Reshaping a minibinder for a Lysobacter CdiI protein

The target is a CdiI immunity protein domain-containing protein from an unclassified Lysobacter, possibly just one domain of it: MNDIKYPHMRRELIDDLWALFEPTRAADKFALRSTALEHLIHFLYDDTSLGSDADAAIGWFLRSHAEAEAITVLVKSFDRFFSLYGLEPDSEGYFEPPEWLEVEGNGLLALSLLRDGASKGNGS

The starting binder is a helical miniprotein of 91 residues: MAKKEETPEEKYLERKIKRFKRFLKKVKKVMKDGDDVSLRKLEKYLAHLEYYKGFFAEHLKPISEESKKVLVEFREYVRKKKEEEEEEEEE

In silico complex, binder last:
């Protein structure tokens, strides 16, 4: 069983993904989504190397290449989305384009892998 | 490695602390300068402050008393702006 070195960083990654992609029912849904997006962006691109090299986090707070690949795919979909719509949501309309649906699907897949702790055993 | 390096977790926390301090300055300026920021943006800023309060309590010591004072002041600032917009809509 592989022990990760920095479980608190893994916990933030999971929490940031959850906050953005599993929406709350709070009255200020837009403010919460915008905030969640900003914190995930900072975690991916500023606080860690996930935005440029998710494989480097394997053993630190990712458990497998499958998790790193899911994060890489998510980051690529974010890069495309931001090139089209910018980094700052102005309204709920920001989250409506089809490119956001791609980000959302990738984010939910990454969240599912991280919460299950499912590093698939690589059959050799 | 024999070299003493900050761990990835230490670097990550340092970056969050720096970002929080810069954000506090921004919030103070918004309150001082007045009415050029929309209610939606103010509510977003309040959500950020609440996030940082929770994050630091979980990972580090609770935020400073000065920072708590800013949060309390900003909650009231946003509340007043919300009331002002509701009164304008009612005529």
């Amino acid at each position: 069983m592989n022990d990760i070195k920095y479980p608190h960083m893994r916990r933030e990654l999971i929490d940031d993904l959850w906050a953005l992609f599993e929406p709350t029912r709070a009255a200020d849904k837009f403010a919460l989504r915008s905030t969640a997006l900003e914190h995930l962006i900072h975690f991916l691109y500023d606080d860690t190397s996930l935005g440029s090299d998710a494989d480097a986090a394997i053993g630190w707070f990712l458990r497998s290449h499958a998790e790193a690949e899911a994060i890489t795919v998510l980051v690529k979909s974010f890069d495309r989305f931001f090139s089209l719509y910018g980094l700052e949501p102005d309204s709920e309309g920001y989250f409506e384009p089809p490119e956001w649906l791609e980000v959302e699907g990738n984010g939910l897949l990454a969240l599912s892998l991280l919460r299950d702790g499912a590093s698939k055993g690589n059959g050799s | 490695m024999a070299k003493k390096e900050e761990t990835p977790e230490e670097k990550y926390l340092e970056r969050k602390i720096k970002r929080f301090k810069r954000f506090l300055k921004k919030v103070k300026k918004v309150m001082k300068d007045g009415d050029d920021v929309s209610l939606r943006k103010l509510e977003k800023y309040l959500a950020h402050l609440e996030y940082y309060k929770g994050f630091f309590a979980e990972h580090l010591k609770p935020i400073s008393e000065e920072s708590k004072k800013v949060l309390v002041e900003f909650r009231e600032y946003v509340r007043k702006k919300k009331e002002e917009e509701e009164e304008e809509e009612e005529e």

The site is largely helical. Binder helix 1 meets target Y6, M9, E12, H42, F43, D47 and W60, while helix 2 runs past target F30, S34, T35, E38 and H39 and reaches H8 and R11. Every structure and binding outcome here comes from prediction, with no measurement behind it.

Each candidate makes one swap in the binder and is compared with the reference, the best design so far.

The first candidate is V72I, on helix 3, where the valine has no consistent contact with the target. Predicted binding is unchanged. Isoleucine stays clear of the target too, and the starting design remains the reference.

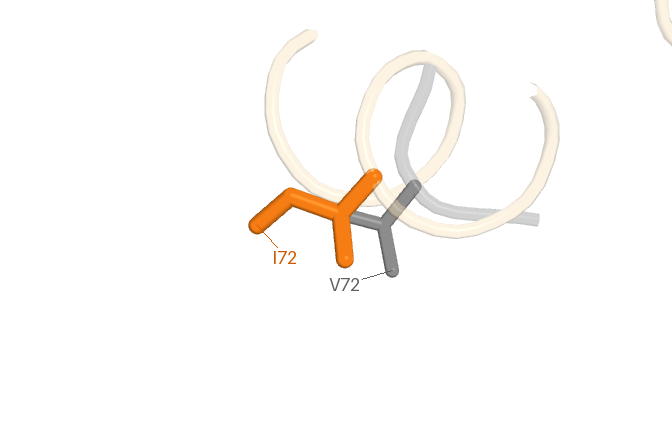
V72I, with no target residue near enough to draw; close-ups show the old side chain in gray, the new in orange and target residues in blue. Only one of the repeated predictions is pictured each time, with dashes for its possible hydrogen bonds; the text goes by what most predictions agree on, which may be fewer bonds.

E9F replaces a helix 1 glutamate that rests against target Y6 and M9. The modelled interface deteriorates. Phenylalanine keeps both neighbours and adds target H8, so touching more of the target is not enough. The contacts do not explain the decline, and E9 stays.

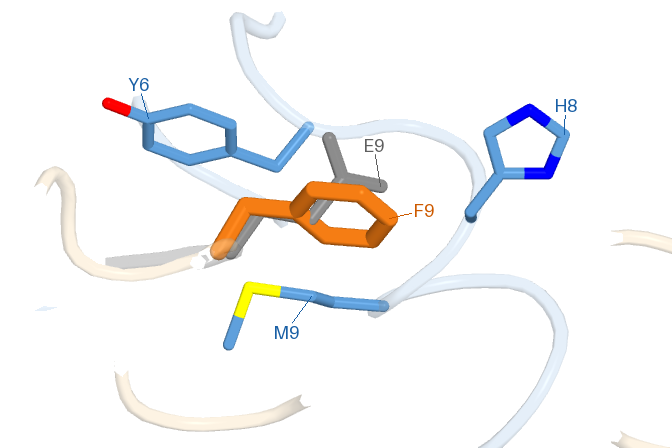
E9F beside target Y6, H8 and M9.

Y12W changes a helix 1 tyrosine that lies against target M9, E12, F43 and D47 and hydrogen bonds to E12. Predicted binding is improved. Tryptophan preserves all of this and also reaches target H8. Nearby, binder P8 gains contact with target M9, while binder K16 loses its salt bridge to target D47. The larger ring probably covers this partly nonpolar patch better, while its NH can still donate a hydrogen bond. This candidate becomes the reference.

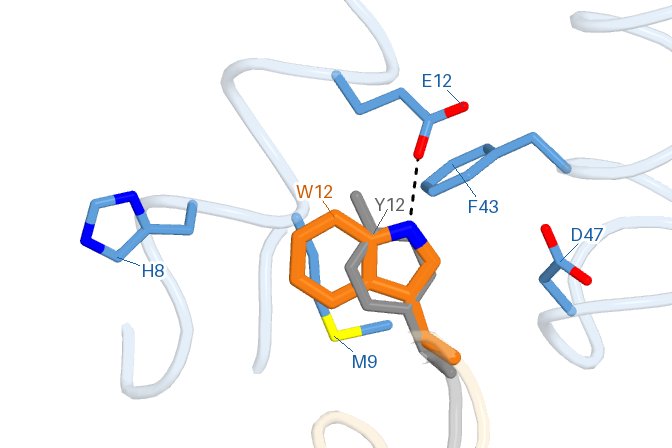
Y12W among target H8, M9, E12, F43 and D47.

One helical turn along, K16R alters a lysine that forms a salt bridge with target E12. The candidate is expected to be a weaker binder. Arginine keeps the bridge and adds close contact with E12, which leaves no obvious cause. Its broader tip may fit less comfortably, and the lysine is kept.

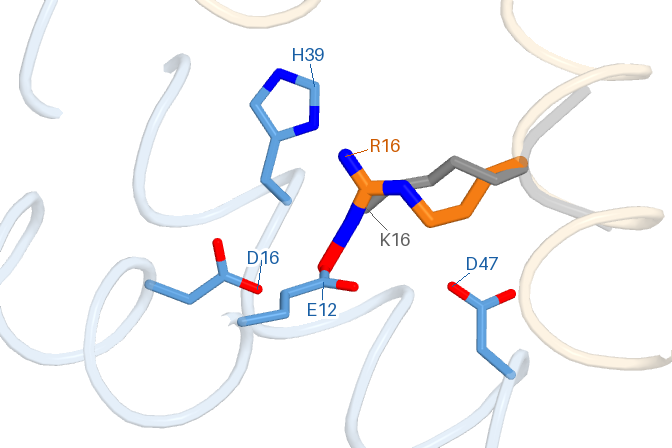
K16R with target E12, D16, H39 and D47.

On helix 2, K44A shortens a lysine that touches and hydrogen bonds to target S34 and pairs with target E38. Predicted binding is reduced. Alanine offers only a backbone hydrogen bond to target T35, and binder Y51 loses a hydrogen bond to target D16. A methyl group is probably too short to stand in for lysine, so the swap is dropped.

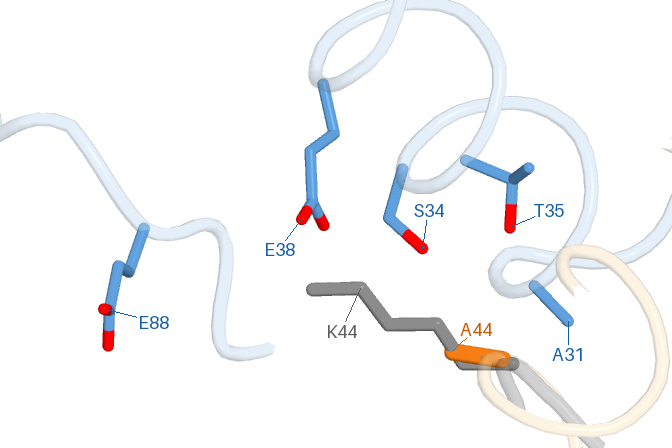
K44A near target A31, S34, T35, E38 and E88.

K16E reverses the charge of the lysine paired with target E12. This candidate is expected to be a much weaker binder. The prediction cannot place it reliably on the target, so there are no new contacts to read. Repulsion is the likely cause, since a glutamate here would face acidic target E12 with D47 nearby. K16 stays.

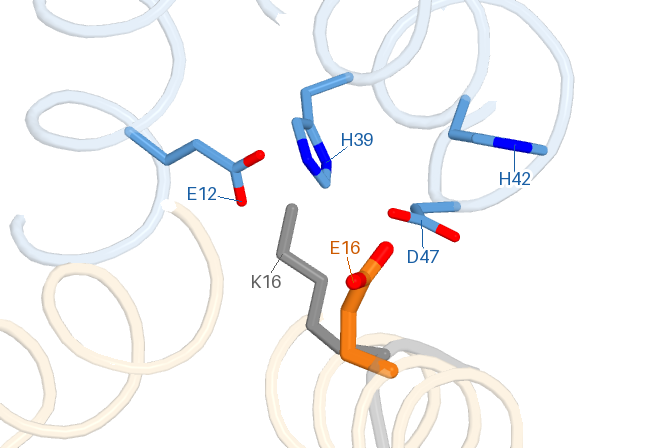
K16E laid onto the earlier design's pose, with target E12, H39, H42 and D47.

S67A changes a helix 3 serine that makes no lasting contact with the target. Predicted binding holds steady, as does the reference. Alanine also sits away from the interface. The bond between binder Y51 and target D16 disappears here as well, which suggests that it matters little by itself.

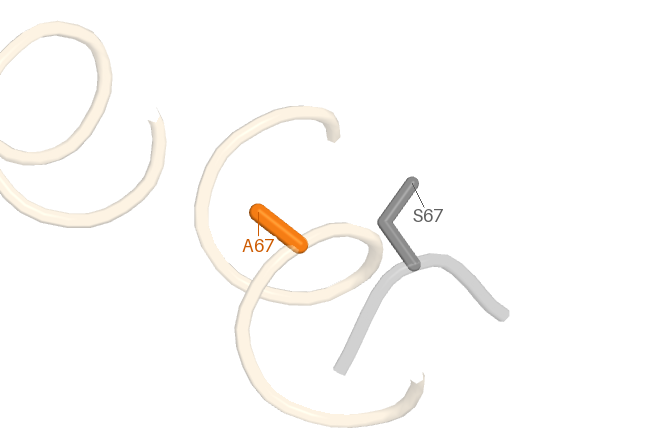
S67A, with the old binder laid onto the new pose and no target residue near enough to draw.

W12F swaps the tryptophan that spans target H8, M9, E12, F43 and D47 and hydrogen bonds to E12. The modelled interface deteriorates. Phenylalanine no longer reaches H8 and has no side-chain donor for E12. Binder E9 picks up target H8, and the Y51 bond to target D16 is again absent. Ring size and hydrogen bonding may both count, but this swap cannot separate them. The reference keeps W12.

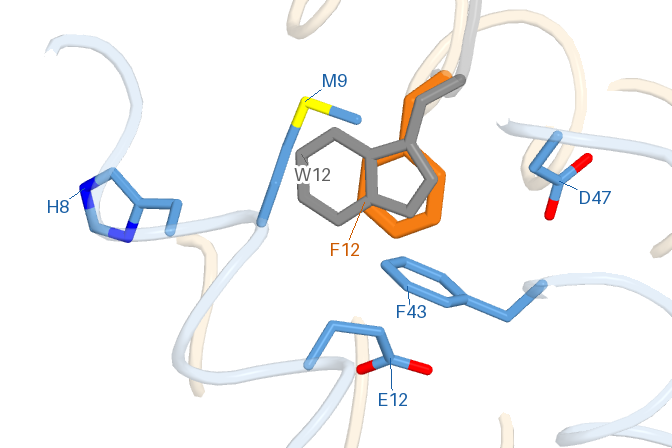
W12F among target H8, M9, E12, F43 and D47.

Y51Q replaces a helix 2 tyrosine that leans on target H39 and hydrogen bonds to target E12 and D16. Predicted binding is reduced. Glutamine still touches H39 but makes neither bond. Binder W12 also loses its bond to target E12, and binder H48 its snug fit against target H39. The rigid ring probably holds its hydroxyl where a shorter, flexible amide cannot reach, and may steady its neighbours. Y51 is retained.

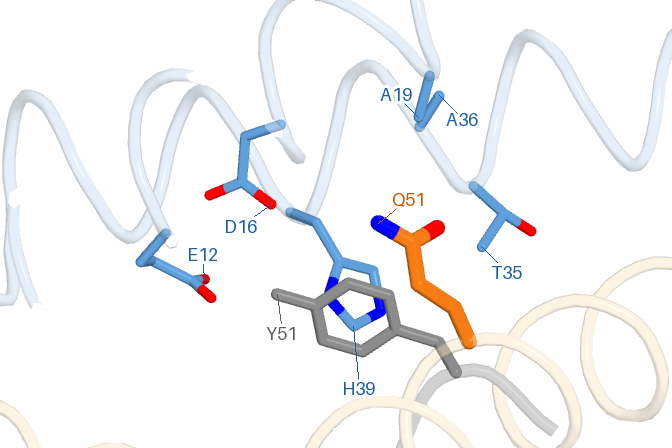
Y51Q with target E12, D16, A19, T35, A36 and H39.

W12I puts a branched aliphatic side chain in place of the ring lying across target H8, M9, E12, F43 and D47. The modelled interface deteriorates sharply. Isoleucine touches only M9 and D47. Although binder E9 regains target M9, binder K44 loses its bonds to target S34 and E38, and Y51 its bond to target E12. Being hydrophobic seems insufficient here. All the residues tried fit a preference for a broad ring with a donor, and W12 stays.

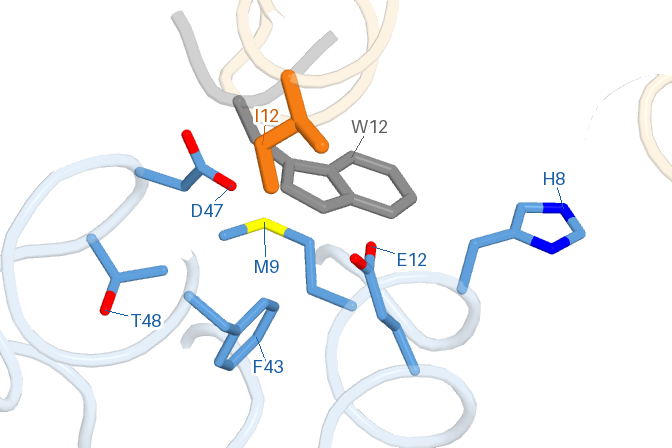
W12I among target H8, M9, E12, F43, D47 and T48.

E76A replaces a helix 3 glutamate with no regular partner on the target. The candidate is expected to be a stronger binder. Alanine has no partner either, so the contacts offer no explanation. It may favor the helix, or removing a negative charge may suit an acidic target. The reference now carries Y12W/E76A.

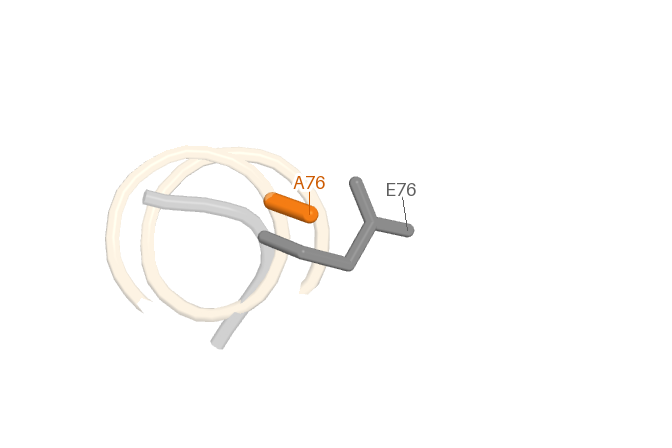
E76A, with no target residue near enough to draw.

K44A is tried on this new reference, where the lysine touches and hydrogen bonds to target S34 but has no salt bridge to E38. Predicted binding is reduced. Alanine again makes just the backbone bond to target T35. Binder R40 loses its bond to the backbone of target D90, and binder H59 its bond to target H8 and contact with R11. Taken together, the alanine candidates suggest that the lysine offers more than a salt bridge, perhaps its reach to S34. It is kept.

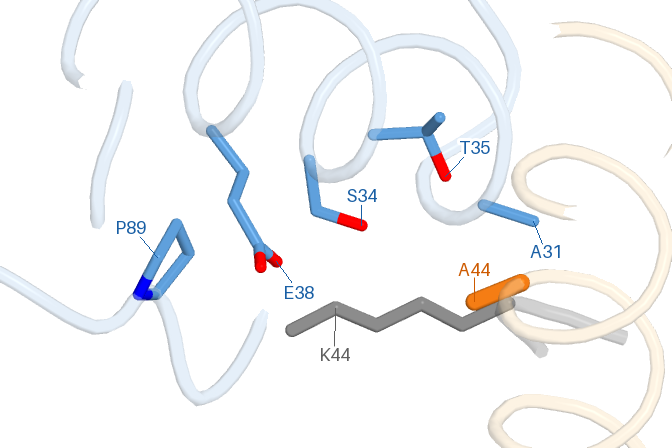
K44A near target A31, S34, T35, E38 and P89.

F23K changes a helix 1 phenylalanine that has no persistent target contact. The modelled interface deteriorates. Lysine makes none either, and the only new contact is between binder K44 and target A31, which does not account for the result. The ring may support the binder's own fold, and it stays.

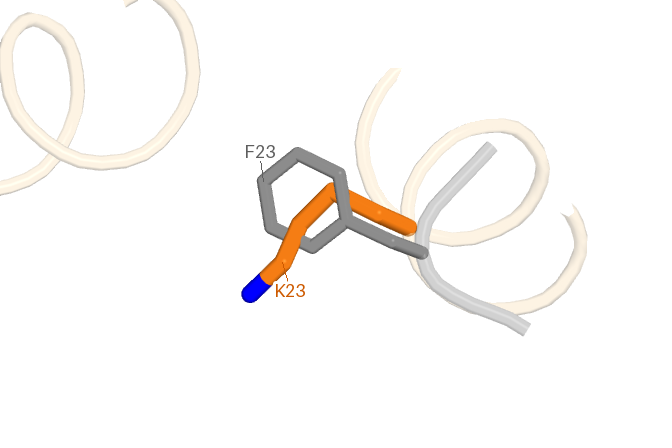
F23K, with no target residue near enough to draw.

K41F swaps a helix 2 lysine that does not consistently reach the target. Predicted binding is essentially unchanged. Phenylalanine settles against target F30 and D90, while binder K44 loses its hydrogen bond to target S34. The changes may offset each other, or neither may matter much. The swap is not carried forward.

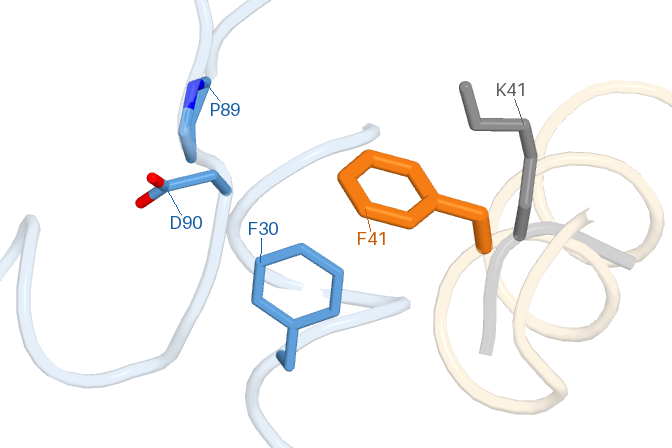
K41F beside target F30, P89 and D90.

H48D replaces a helix 2 histidine nestled against target T35, E38 and H39, with hydrogen bonds to the last two. The modelled interface fares about the same. Aspartate bonds to T35 and H39, though its charge sits close to that of E38. Binder R40 gains a bond to the backbone of target S91 and K44 touches target T35, while the K44 and Y51 bonds to target S34 and D16 disappear. The new contacts may balance the losses and the repulsion. The reference keeps H48.

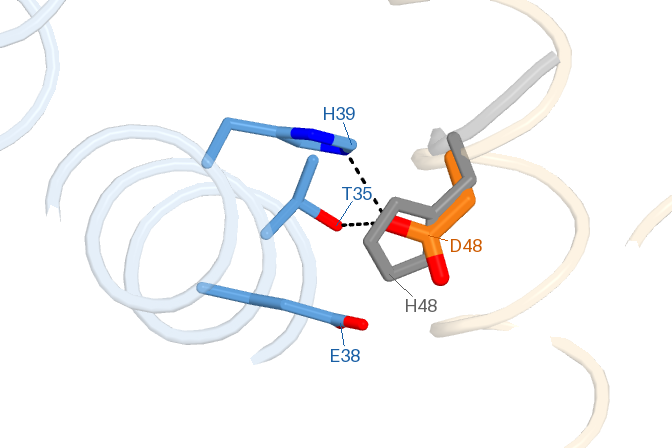
H48D with target T35, E38 and H39.

R40D changes a helix 2 arginine that lies along target F30 and hydrogen bonds to the backbone of target D90. The result is expected to be a weaker binder. Aspartate finds no stable partner. Binder K44 gains contact with target A31, but H59 loses its bond to target H8. A short, acidic side chain probably can neither cover the ring nor bond to the loop as arginine does, so R40 remains.

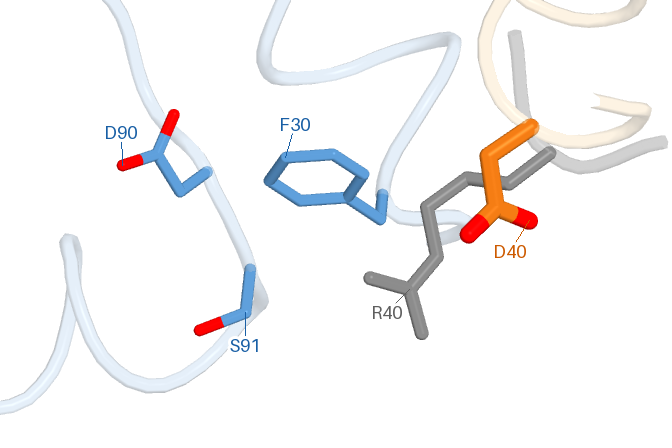
R40D near target F30, D90 and S91.

The best design overall is Y12W/E76A, with a confidently modelled interface and predicted binding greatly improved over the start: MAKKEETPEEKWLERKIKRFKRFLKKVKKVMKDGDDVSLRKLEKYLAHLEYYKGFFAEHLKPISEESKKVLVEFRAYVRKKKEEEEEEEEE

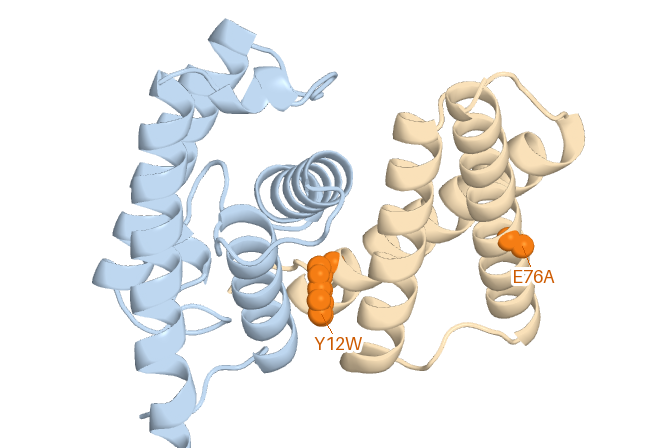
The final complex, with the target in pale blue, the binder in pale orange and the side chains changed from the start as orange spheres.

The predictions favor a binder built around target E12 and its neighbours. Binder position 12 wants a large aromatic with a hydrogen bond donor, tryptophan being the best tried. Position 16 favors lysine for the salt bridge, and position 51 a tyrosine linking target E12 and H39. Along helix 2, the long, basic R40 and K44 suit target F30, D90 and S34, while position 48 accepts histidine or aspartate. Away from the interface, alanine at 76 and phenylalanine at 23 are preferred, for reasons the contacts do not reveal.

The predictions argue most strongly against glutamate at binder position 16 and isoleucine at 12. They also disfavor shortening R40, K44 or Y51 with the swaps tried, and give no net reward for adding phenylalanine at 9 or 41, even though it touches more of the target.